Side-chain replacements in an antibody Fv designed against a Coprococcus GNAT family acetyltransferase

The target, a GNAT family acetyltransferase from Coprococcus or possibly one domain of it: MITSDDILSLNFYNYGNPFTGSYQGMRYRIIKQKEAKDEEGNILKEEGLLAVIWPEPFAYEKTQDALKTTQLFPFSEEGKAQVIEWLNASWEKGIYKNETI

The starting heavy and light variable domains: VH: EVQLVQSGAEVKKPGASVKVSCKASGYLNTKDARHWVRQAPGQGLEWIGGIRPALGRIKYRQKFQGRVTMTADTSTSTVYMELSSLRSEDTAVYYCAREAAKYDRDPSIYGLDVWGQGTLVTVSS VL: DVQVTQSPSSLSASVGDRVTITCRSSQSLLYRSGDNRLSWYLHKPGKAPQLLIYEASNRLSGVPDRFSGSGSGTDFTLTISSLQPEDFATYYCMQDYKVPYTFGQGTKVEIK

In silico complex, binder last:
Amino acid sequence: MITSDDILSLNFYNYGNPFTGSYQGMRYRIIKQKEAKDEEGNILKEEGLLAVIWPEPFAYEKTQDALKTTQLFPFSEEGKAQVIEWLNASWEKGIYKNETI
Amino acid sequence: EVQLVQSGAEVKKPGASVKVSCKASGYLNTKDARHWVRQAPGQGLEWIGGIRPALGRIKYRQKFQGRVTMTADTSTSTVYMELSSLRSEDTAVYYCAREAAKYDRDPSIYGLDVWGQGTLVTVSS
Amino acid sequence: DVQVTQSPSSLSASVGDRVTITCRSSQSLLYRSGDNRLSWYLHKPGKAPQLLIYEASNRLSGVPDRFSGSGSGTDFTLTISSLQPEDFATYYCMQDYKVPYTFGQGTKVEIK
Repeated sequence: MITSDDILSLNFYNYGNPFTGSYQGMRYRIIKQKEAKDEEGNILKEEGLLAVIWPEPFAYEKTQDALKTTQLFPFSEEGKAQVIEWLNASWEKGIYKNETI
Repeated sequence: EVQLVQSGAEVKKPGASVKVSCKASGYLNTKDARHWVRQAPGQGLEWIGGIRPALGRIKYRQKFQGRVTMTADTSTSTVYMELSSLRSEDTAVYYCAREAAKYDRDPSIYGLDVWGQGTLVTVSS
Repeated sequence: DVQVTQSPSSLSASVGDRVTITCRSSQSLLYRSGDNRLSWYLHKPGKAPQLLIYEASNRLSGVPDRFSGSGSGTDFTLTISSLQPEDFATYYCMQDYKVPYTFGQGTKVEIK
């Protein structure tokens, strides 16, 4: 299981650094997404914890976008807990388990 | 909607190799896996191995390790199984079958839900 | 490796009979998600195998409701509530909990 000990504090993400980890055939990346607006003030990106999962063996940059699944969570302790739940559920129900096809 | 069409029957001598194709027609999810299962005369079903091309993942049953090679051509939605060093006990009908990929937004999980018509491989001296 | 064993190896039955086939696994097939990684197949000579039941109890679309699957963990059952002429076949369970995937030895259902 992925636990709170396996991901970093919100302070780490506030500096804009991504964190990348692995769990038994599943890779994941967590980064703070900053709010972005276009020239007209329309929201293009909402603030949050942006979590991405994909299958081993390649790094984020070397993995085709079609293999990536992305979810945005609140930038908060509640959002961090939701990331952990989502990572575990995705591993249990997804195609990522090392000992399966 | 998805159909699997296999290459035709083969007759081989001991020590030869055989390569069976399995082409998907209709829509196939790029994350789907393909499996190979055989049935020798008078025997049950035996899983040989499988391939999930999107992951680059291939697994073989141990007894076939070293004699079997599975490959995929994603541009034609075709998977191949090659079995080398053939013996008389390799005489069987070889089936390919699809395992649908599970999605977080599409909870369709089926076992081996689509099967090819089978390919008879006969190994005789 | 995970072994799955069917019982009985064969049976004779009449149209209208209730038929029960069991499958036992050498280890639990239950994922933490609650999914049991067991499926049931029907196989007739000259035809490809046909999926009936997936995840122990889910009937594939188009499979008649006389087929039902039950069980969890290590013990699983396929039930045919009222056998029809087209149901005389060999039935297999298969586990996909982990590689190598394995079939039971089969249960041949014959006309009495």

Nothing was tested at the bench, so all structures and effects on binding here are a model's predictions. Residues are numbered sequentially along each chain, without an antibody numbering scheme. Binder residues are marked heavy or light, and unmarked residues belong to the target.

The site centred on the target's C-terminal loop, Gly94 to Ile101, and the helix leading into it. In the starting design, heavy His35, Trp47 and Arg52 and light Val99 and Tyr101 gathered around Ile101, while heavy Arg57 and Lys59 hydrogen-bonded to the loop's backbone. Heavy Lys31 and Leu55 lay against Ile95 and reached Leu67 and Pro55, respectively. From CDR-L1, light Tyr31 met Lys97, and light Ser33 met the helix at Glu92 and Lys93. Each step was compared with the best design up to that point, called the parent sequence.

1. Under heavy T30I, predicted binding to the target was far better. Threonine at this CDR-H1 position had made no lasting contact, whereas isoleucine rested against the helical residues Ala66 and Leu67. Exchanging a hydroxyl for more hydrocarbon plausibly suited this small nonpolar patch. Elsewhere, heavy Arg57 and Lys59 added hydrogen bonds to the terminal loop and heavy Pro107 reached Ser90, although CDR-L1 lost its contact with Lys97 and a hydrogen bond to Glu92. The replacement was carried forward.

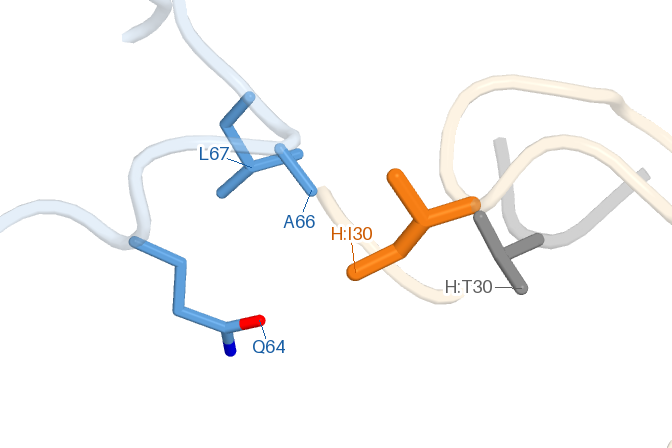
Heavy T30I beside Gln64, Ala66 and Leu67, with the old side chain in gray, the new one in orange and target residues in blue. Only one of the repeated predictions is pictured each time, with dashes for its possible hydrogen bonds; the text follows the consensus of the predictions, so the two can differ.

2. For the heavy K59M variant, modelled binding remained about the same. In CDR-H2, the lysine had hydrogen-bonded to Asn98 and leaned on Ile101. Methionine gave up those bonds but lay along Asn98, Thr100 and Ile101, so nonpolar contact may have made up for the polar loss. The light chain also traded interactions, with light Arg32 exchanging its salt bridge to Glu92 for a backbone hydrogen bond. The parent sequence kept its lysine.

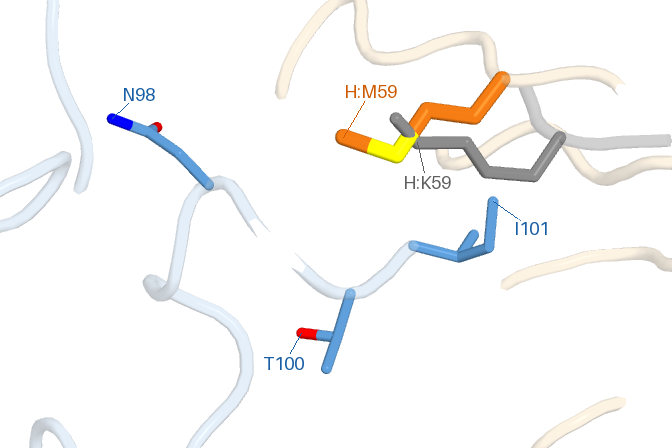
Heavy K59M with target residues Asn98, Thr100 and Ile101.

3. The variant combining heavy R52F and heavy P107Y was predicted to be strongly affinity-lowering. Heavy Arg52 in CDR-H2 had touched Ile95 and Ile101 and hydrogen-bonded to the Ile101 backbone, while heavy Pro107 in CDR-H3 had sat against Ser90. The variant could not be placed reliably on the target, leaving no new contacts to interpret. Phenylalanine cannot supply arginine's hydrogen bond, and tyrosine is bulkier than proline and restrains the backbone less, so either replacement could have been responsible. Neither was kept.

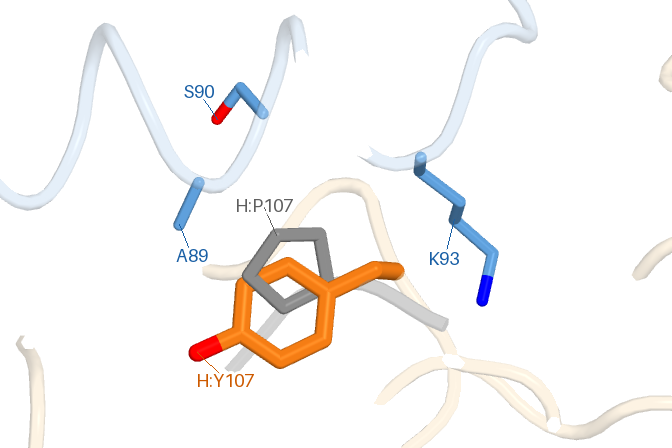
Heavy P107Y with target residues Ala89, Ser90 and Lys93.

4. With heavy D104G made, the binder was expected to bind the target better. The aspartate in CDR-H3 had found no stable partner, but glycine formed a hydrogen bond through its backbone to Trp86 on the helix. Having no side chain, glycine may have let the loop bend or approach in a way that larger residues could not. Light Tyr31 regained Lys97 and the backbone of light Arg32 bonded to Glu92, while heavy Lys59 lost a hydrogen bond to Asn98. This replacement joined heavy T30I in the parent sequence.

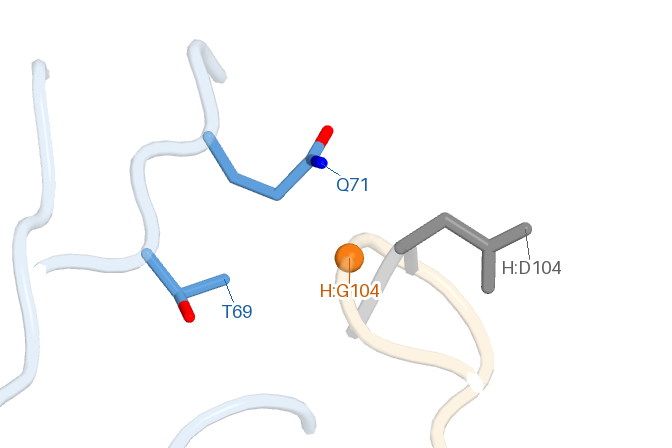
Heavy D104G with target residues Thr69 and Gln71.

5. In the heavy G104L variant, predicted recognition of the target was far poorer. Leucine made nonpolar contact with Trp86 and Ala89, but the backbone hydrogen bond to Trp86 disappeared. The losses extended further, as heavy Ile30 left Leu67, heavy Lys31 lost its hydrogen bond to Thr69, and heavy Arg105 left Phe73. Making room for the side chain had apparently displaced other parts of the heavy chain, and glycine was retained.

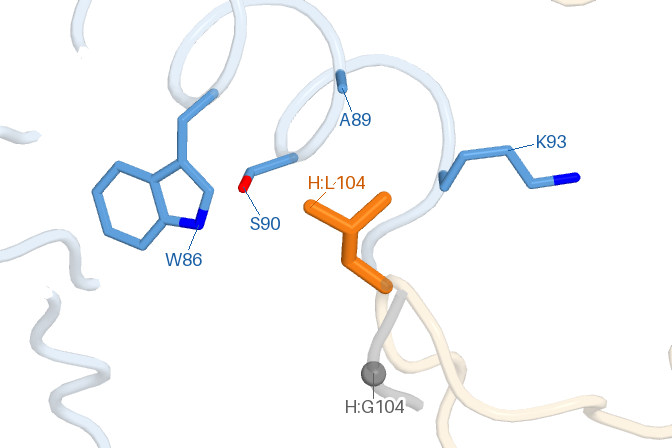
Heavy G104L near Trp86, Ala89, Ser90 and Lys93, with the previous binder superimposed on the new pose.

6. For this binder, heavy G104Y was predicted to hinder binding. Like leucine, tyrosine settled against Trp86 and Ala89 at the expense of the backbone hydrogen bond. The heavy-chain contacts with Thr69 and Phe73 were lost again, along with that between heavy Ile109 and Gly94. Acidic, aliphatic and aromatic residues had all fared worse than glycine, which suggested that small size or backbone freedom mattered most here. The parent sequence was unchanged.

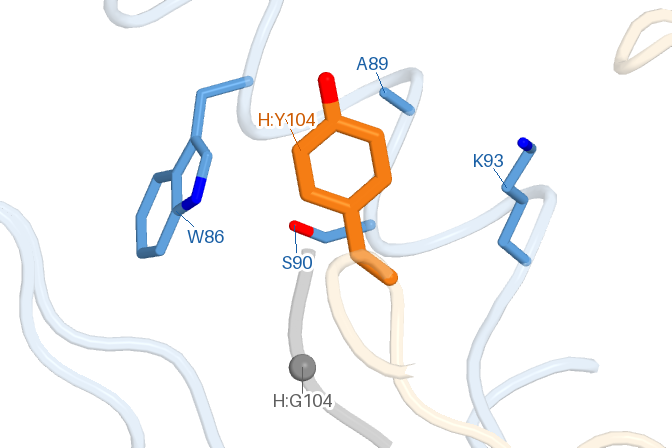
Heavy G104Y near Trp86, Ala89, Ser90 and Lys93, with the previous binder overlaid on the new pose.

7. Under heavy R105Y together with heavy P107N, computed binding was worse. Heavy Arg105 had lain across Gln71 and Phe73 on a target strand, whereas the tyrosine moved to Trp86 and bonded through its backbone to Ser90. The asparagine exchanged proline's contact with Ser90 for a hydrogen bond to Tyr96. CDR-H3 thus found new partners, but heavy Gly104 lost its bond to Trp86. The rearrangement may have cost more than it returned, although the share of each replacement could not be separated. Both were dropped.

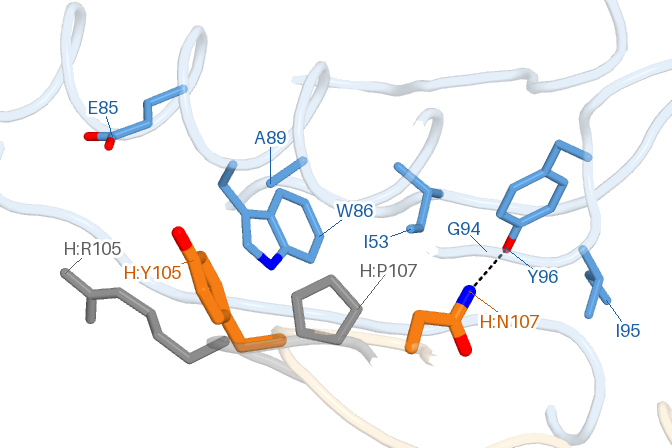
Heavy R105Y and P107N among target residues including Trp86, Ala89, Ile95 and Tyr96.

8. For the heavy I109K variant, binding was predicted to persist roughly unchanged. The isoleucine in CDR-H3 had rested on Gly94, and lysine only grazed Lys93, Gly94, Ile95 and Thr100. Tolerance of a charged residue in place of a hydrophobic one suggested that this side chain was partly exposed and contributed little. Isoleucine stayed in the parent sequence.

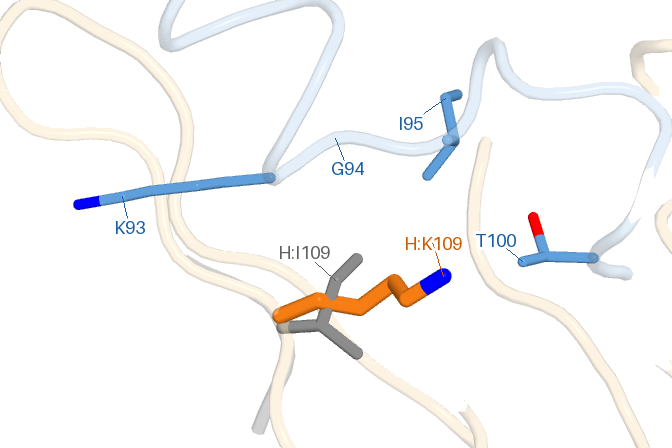
Heavy I109K with target residues Lys93, Gly94, Ile95 and Thr100.

9. The variant carrying heavy I109P and light Y97F was classed by prediction as affinity-lowering. Proline lost the contact with Gly94, while the phenylalanine in CDR-L3 brushed Thr100 just as tyrosine had. Heavy Gly104 switched its hydrogen bond from Trp86 to Ser90, heavy Tyr103 reached Thr69 and Tyr96, and heavy Ile30 and Arg105 left Leu67 and Phe73. Since lysine had been tolerated at heavy position 109, a proline-induced change in loop shape was a reasonable explanation, but a contribution from the light replacement could not be excluded. Neither was carried forward.

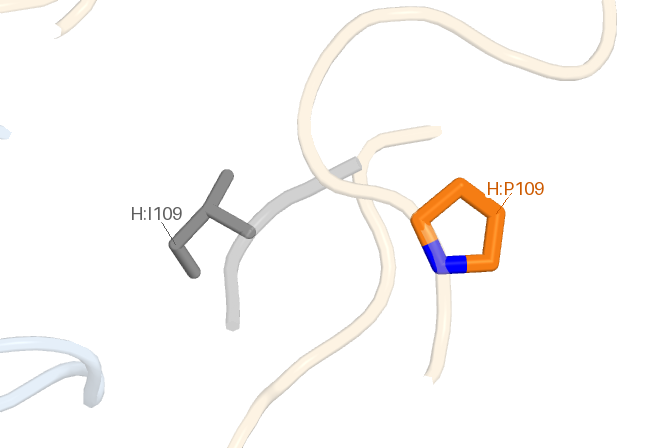
Heavy I109P, with the previous binder superimposed on the new pose and no target residue near enough to draw.

10. With heavy P107K made, the binder was expected to bind the target far worse. Proline had sat against Ser90, whereas lysine held no consistent contact. The hydrogen bonds from heavy Gly104 to Trp86 and from heavy Lys31 to Thr69 went too, as did the contact of heavy Arg105 with Phe73. The proline ring may have been holding CDR-H3 in a shape that supported these interactions, and a positive charge near Lys93 may have added to the cost. Proline was retained.

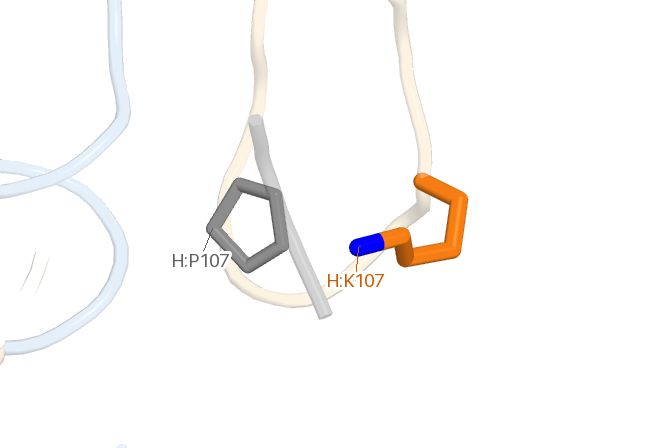
Heavy P107K, with the previous binder overlaid on the new pose and no target residue within drawing range.

11. In the light Y31T variant, modelled recognition of the target was much poorer. The tyrosine in CDR-L1 had spanned Glu92 and Lys97, but threonine reached only Glu92. Light Asp35 exchanged close packing with Lys93 for a salt bridge, and heavy Arg105 lost Phe73. A short, polar side chain probably covered this surface less well than the large ring had. The replacement was not adopted.

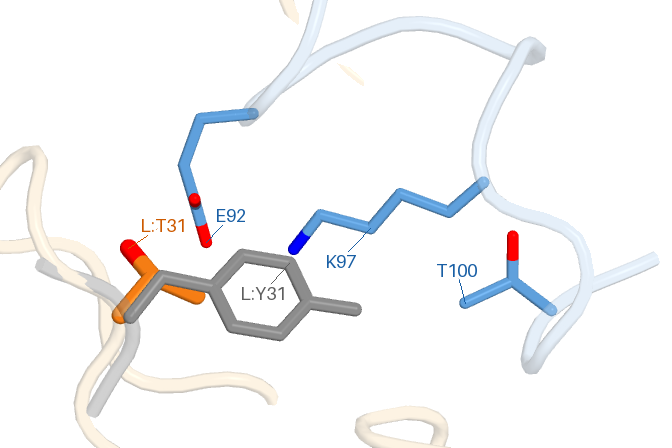
Light Y31T with target residues Glu92, Lys97 and Thr100.

12. For this binder, light Y31L combined with light S33T was predicted to help binding. Leucine lay against Glu92 and Lys93, and threonine kept serine's contacts with those residues while extending to Ala89. Around them, light Arg32 closed onto Glu92, light Asp35 formed a salt bridge with Lys93, and the backbone of heavy Pro107 bonded to Lys93. Light position 31 had again let go of Lys97, so that loss alone was unlikely to explain step 11. The pair seemed to fit the helix more closely, perhaps by covering the hydrocarbon stems of its charged side chains, although neither replacement could be credited alone. Both entered the parent sequence.

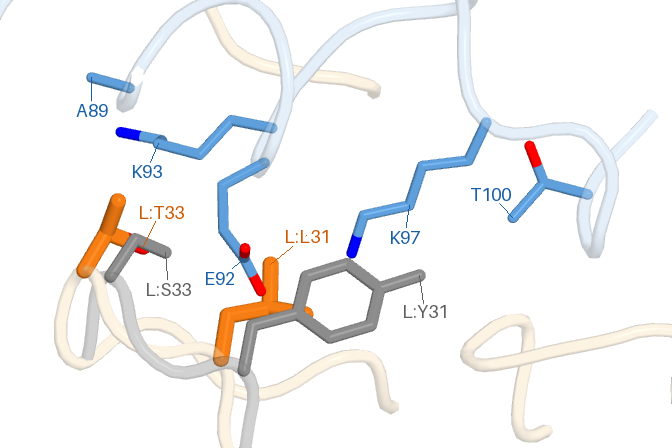
Light Y31L and S33T with target residues Ala89, Glu92, Lys93, Lys97 and Thr100.

13. Under heavy I30Y and light D96Q, predicted binding was worse. Heavy Ile30 touched only Ala66 in this parent sequence, and tyrosine reached both Ala66 and Leu67. In CDR-L3, light Asp96 had skimmed Thr100, and glutamine made no persistent contact. These small differences did not explain the decline or show which replacement caused it. Both were set aside.

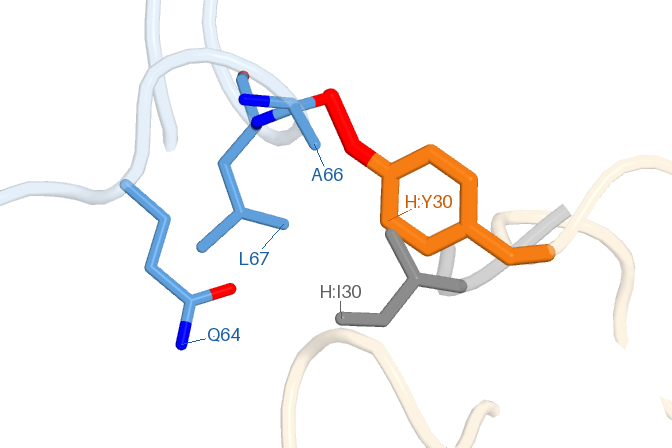
Heavy I30Y with target residues Gln64, Ala66 and Leu67.

14. For the variant with heavy R57Q and heavy P107F, computed binding deteriorated. Heavy Arg57 in CDR-H2 had hydrogen-bonded to the backbone of Ile95, Tyr96, Lys97, Thr100 and Ile101. Glutamine, shorter and with fewer donor groups, still touched Ile101 but bonded only to Ile95. The phenylalanine kept the backbone bond to Lys93 and shifted from Ser90 to Lys93 and Gly94, while heavy Ile109 lost Gly94. The thinner hydrogen-bond network was a plausible cause, but so was removal of the proline. The parent sequence stayed as it was.

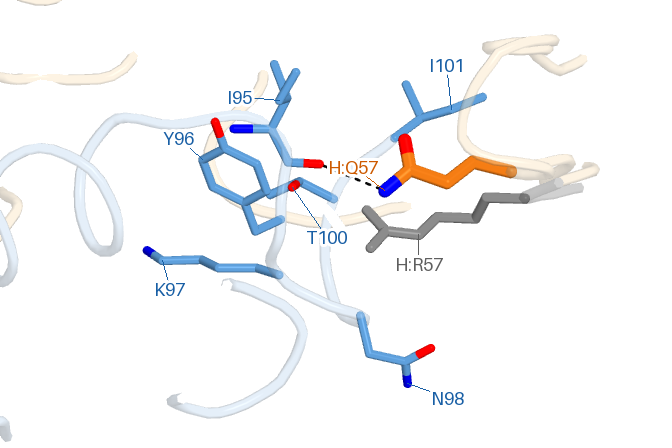
Heavy R57Q with target residues Ile95, Tyr96, Lys97, Asn98, Thr100 and Ile101.

15. Variant heavy A33L was modelled as strongly affinity-lowering. The alanine in CDR-H1 had only just reached Ile101. Leucine contacted it fully, but heavy His35 and Trp47 lost their hold on that residue, and heavy Lys31 left Ile95. New hydrogen bonds from heavy Arg52 and Arg57 to the loop's backbone did not compensate. The larger side chain seemed to occupy space that Ile101 needed in its pocket, and alanine was kept.

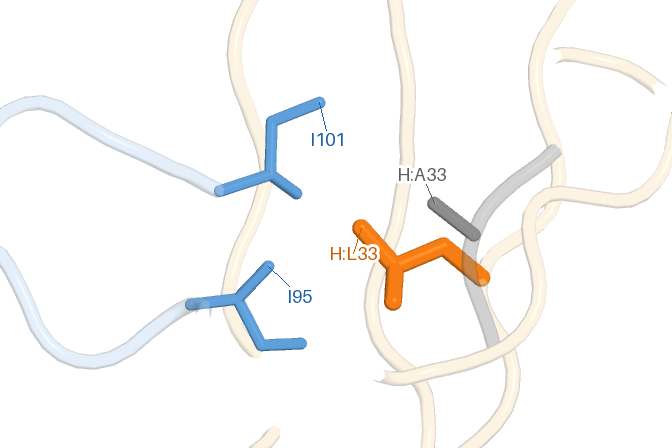
Heavy A33L with target residues Ile95 and Ile101.

The best design of the series came from step 12 and carried heavy T30I, heavy D104G, light Y31L and light S33T. Its predicted binding was far better than that of the starting design, and its interface was modelled with confidence.

Its sequence: VH: EVQLVQSGAEVKKPGASVKVSCKASGYLNIKDARHWVRQAPGQGLEWIGGIRPALGRIKYRQKFQGRVTMTADTSTSTVYMELSSLRSEDTAVYYCAREAAKYGRDPSIYGLDVWGQGTLVTVSS VL: DVQVTQSPSSLSASVGDRVTITCRSSQSLLLRTGDNRLSWYLHKPGKAPQLLIYEASNRLSGVPDRFSGSGSGTDFTLTISSLQPEDFATYYCMQDYKVPYTFGQGTKVEIK

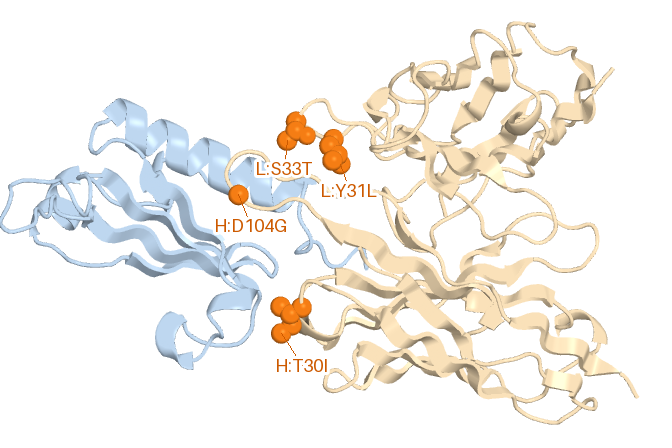
The whole final complex, with the target in pale blue, the binder in pale orange and the side chains that differ from the start as orange spheres.

Taken together, the predictions favored a binder that enclosed the target's terminal loop and fitted closely to the adjoining helix. For Ile101, that meant a pocket lined by heavy His35 and Trp47 and light Val99 and Tyr101, with a small residue at heavy 33 to leave room. The loop's backbone suited long hydrogen-bond donors such as heavy Arg52 and Arg57, although each was replaced only as part of a pair. The preferred design also had isoleucine at heavy 30 beside Ala66, glycine at heavy 104 for Trp86, arginine at heavy 105 across Gln71 and Phe73, and proline at heavy 107. Light Leu31 and Thr33 together covered Glu92 and Lys93, with light Asp35 supplying a countercharge to Lys93. Methionine was tolerated at heavy 59 and lysine at heavy 109. The predictions disfavored bulk at heavy 33 or 104, threonine at light 31, and every variant that removed heavy Pro107, and a new local contact was seldom worth disturbing the established ones around it.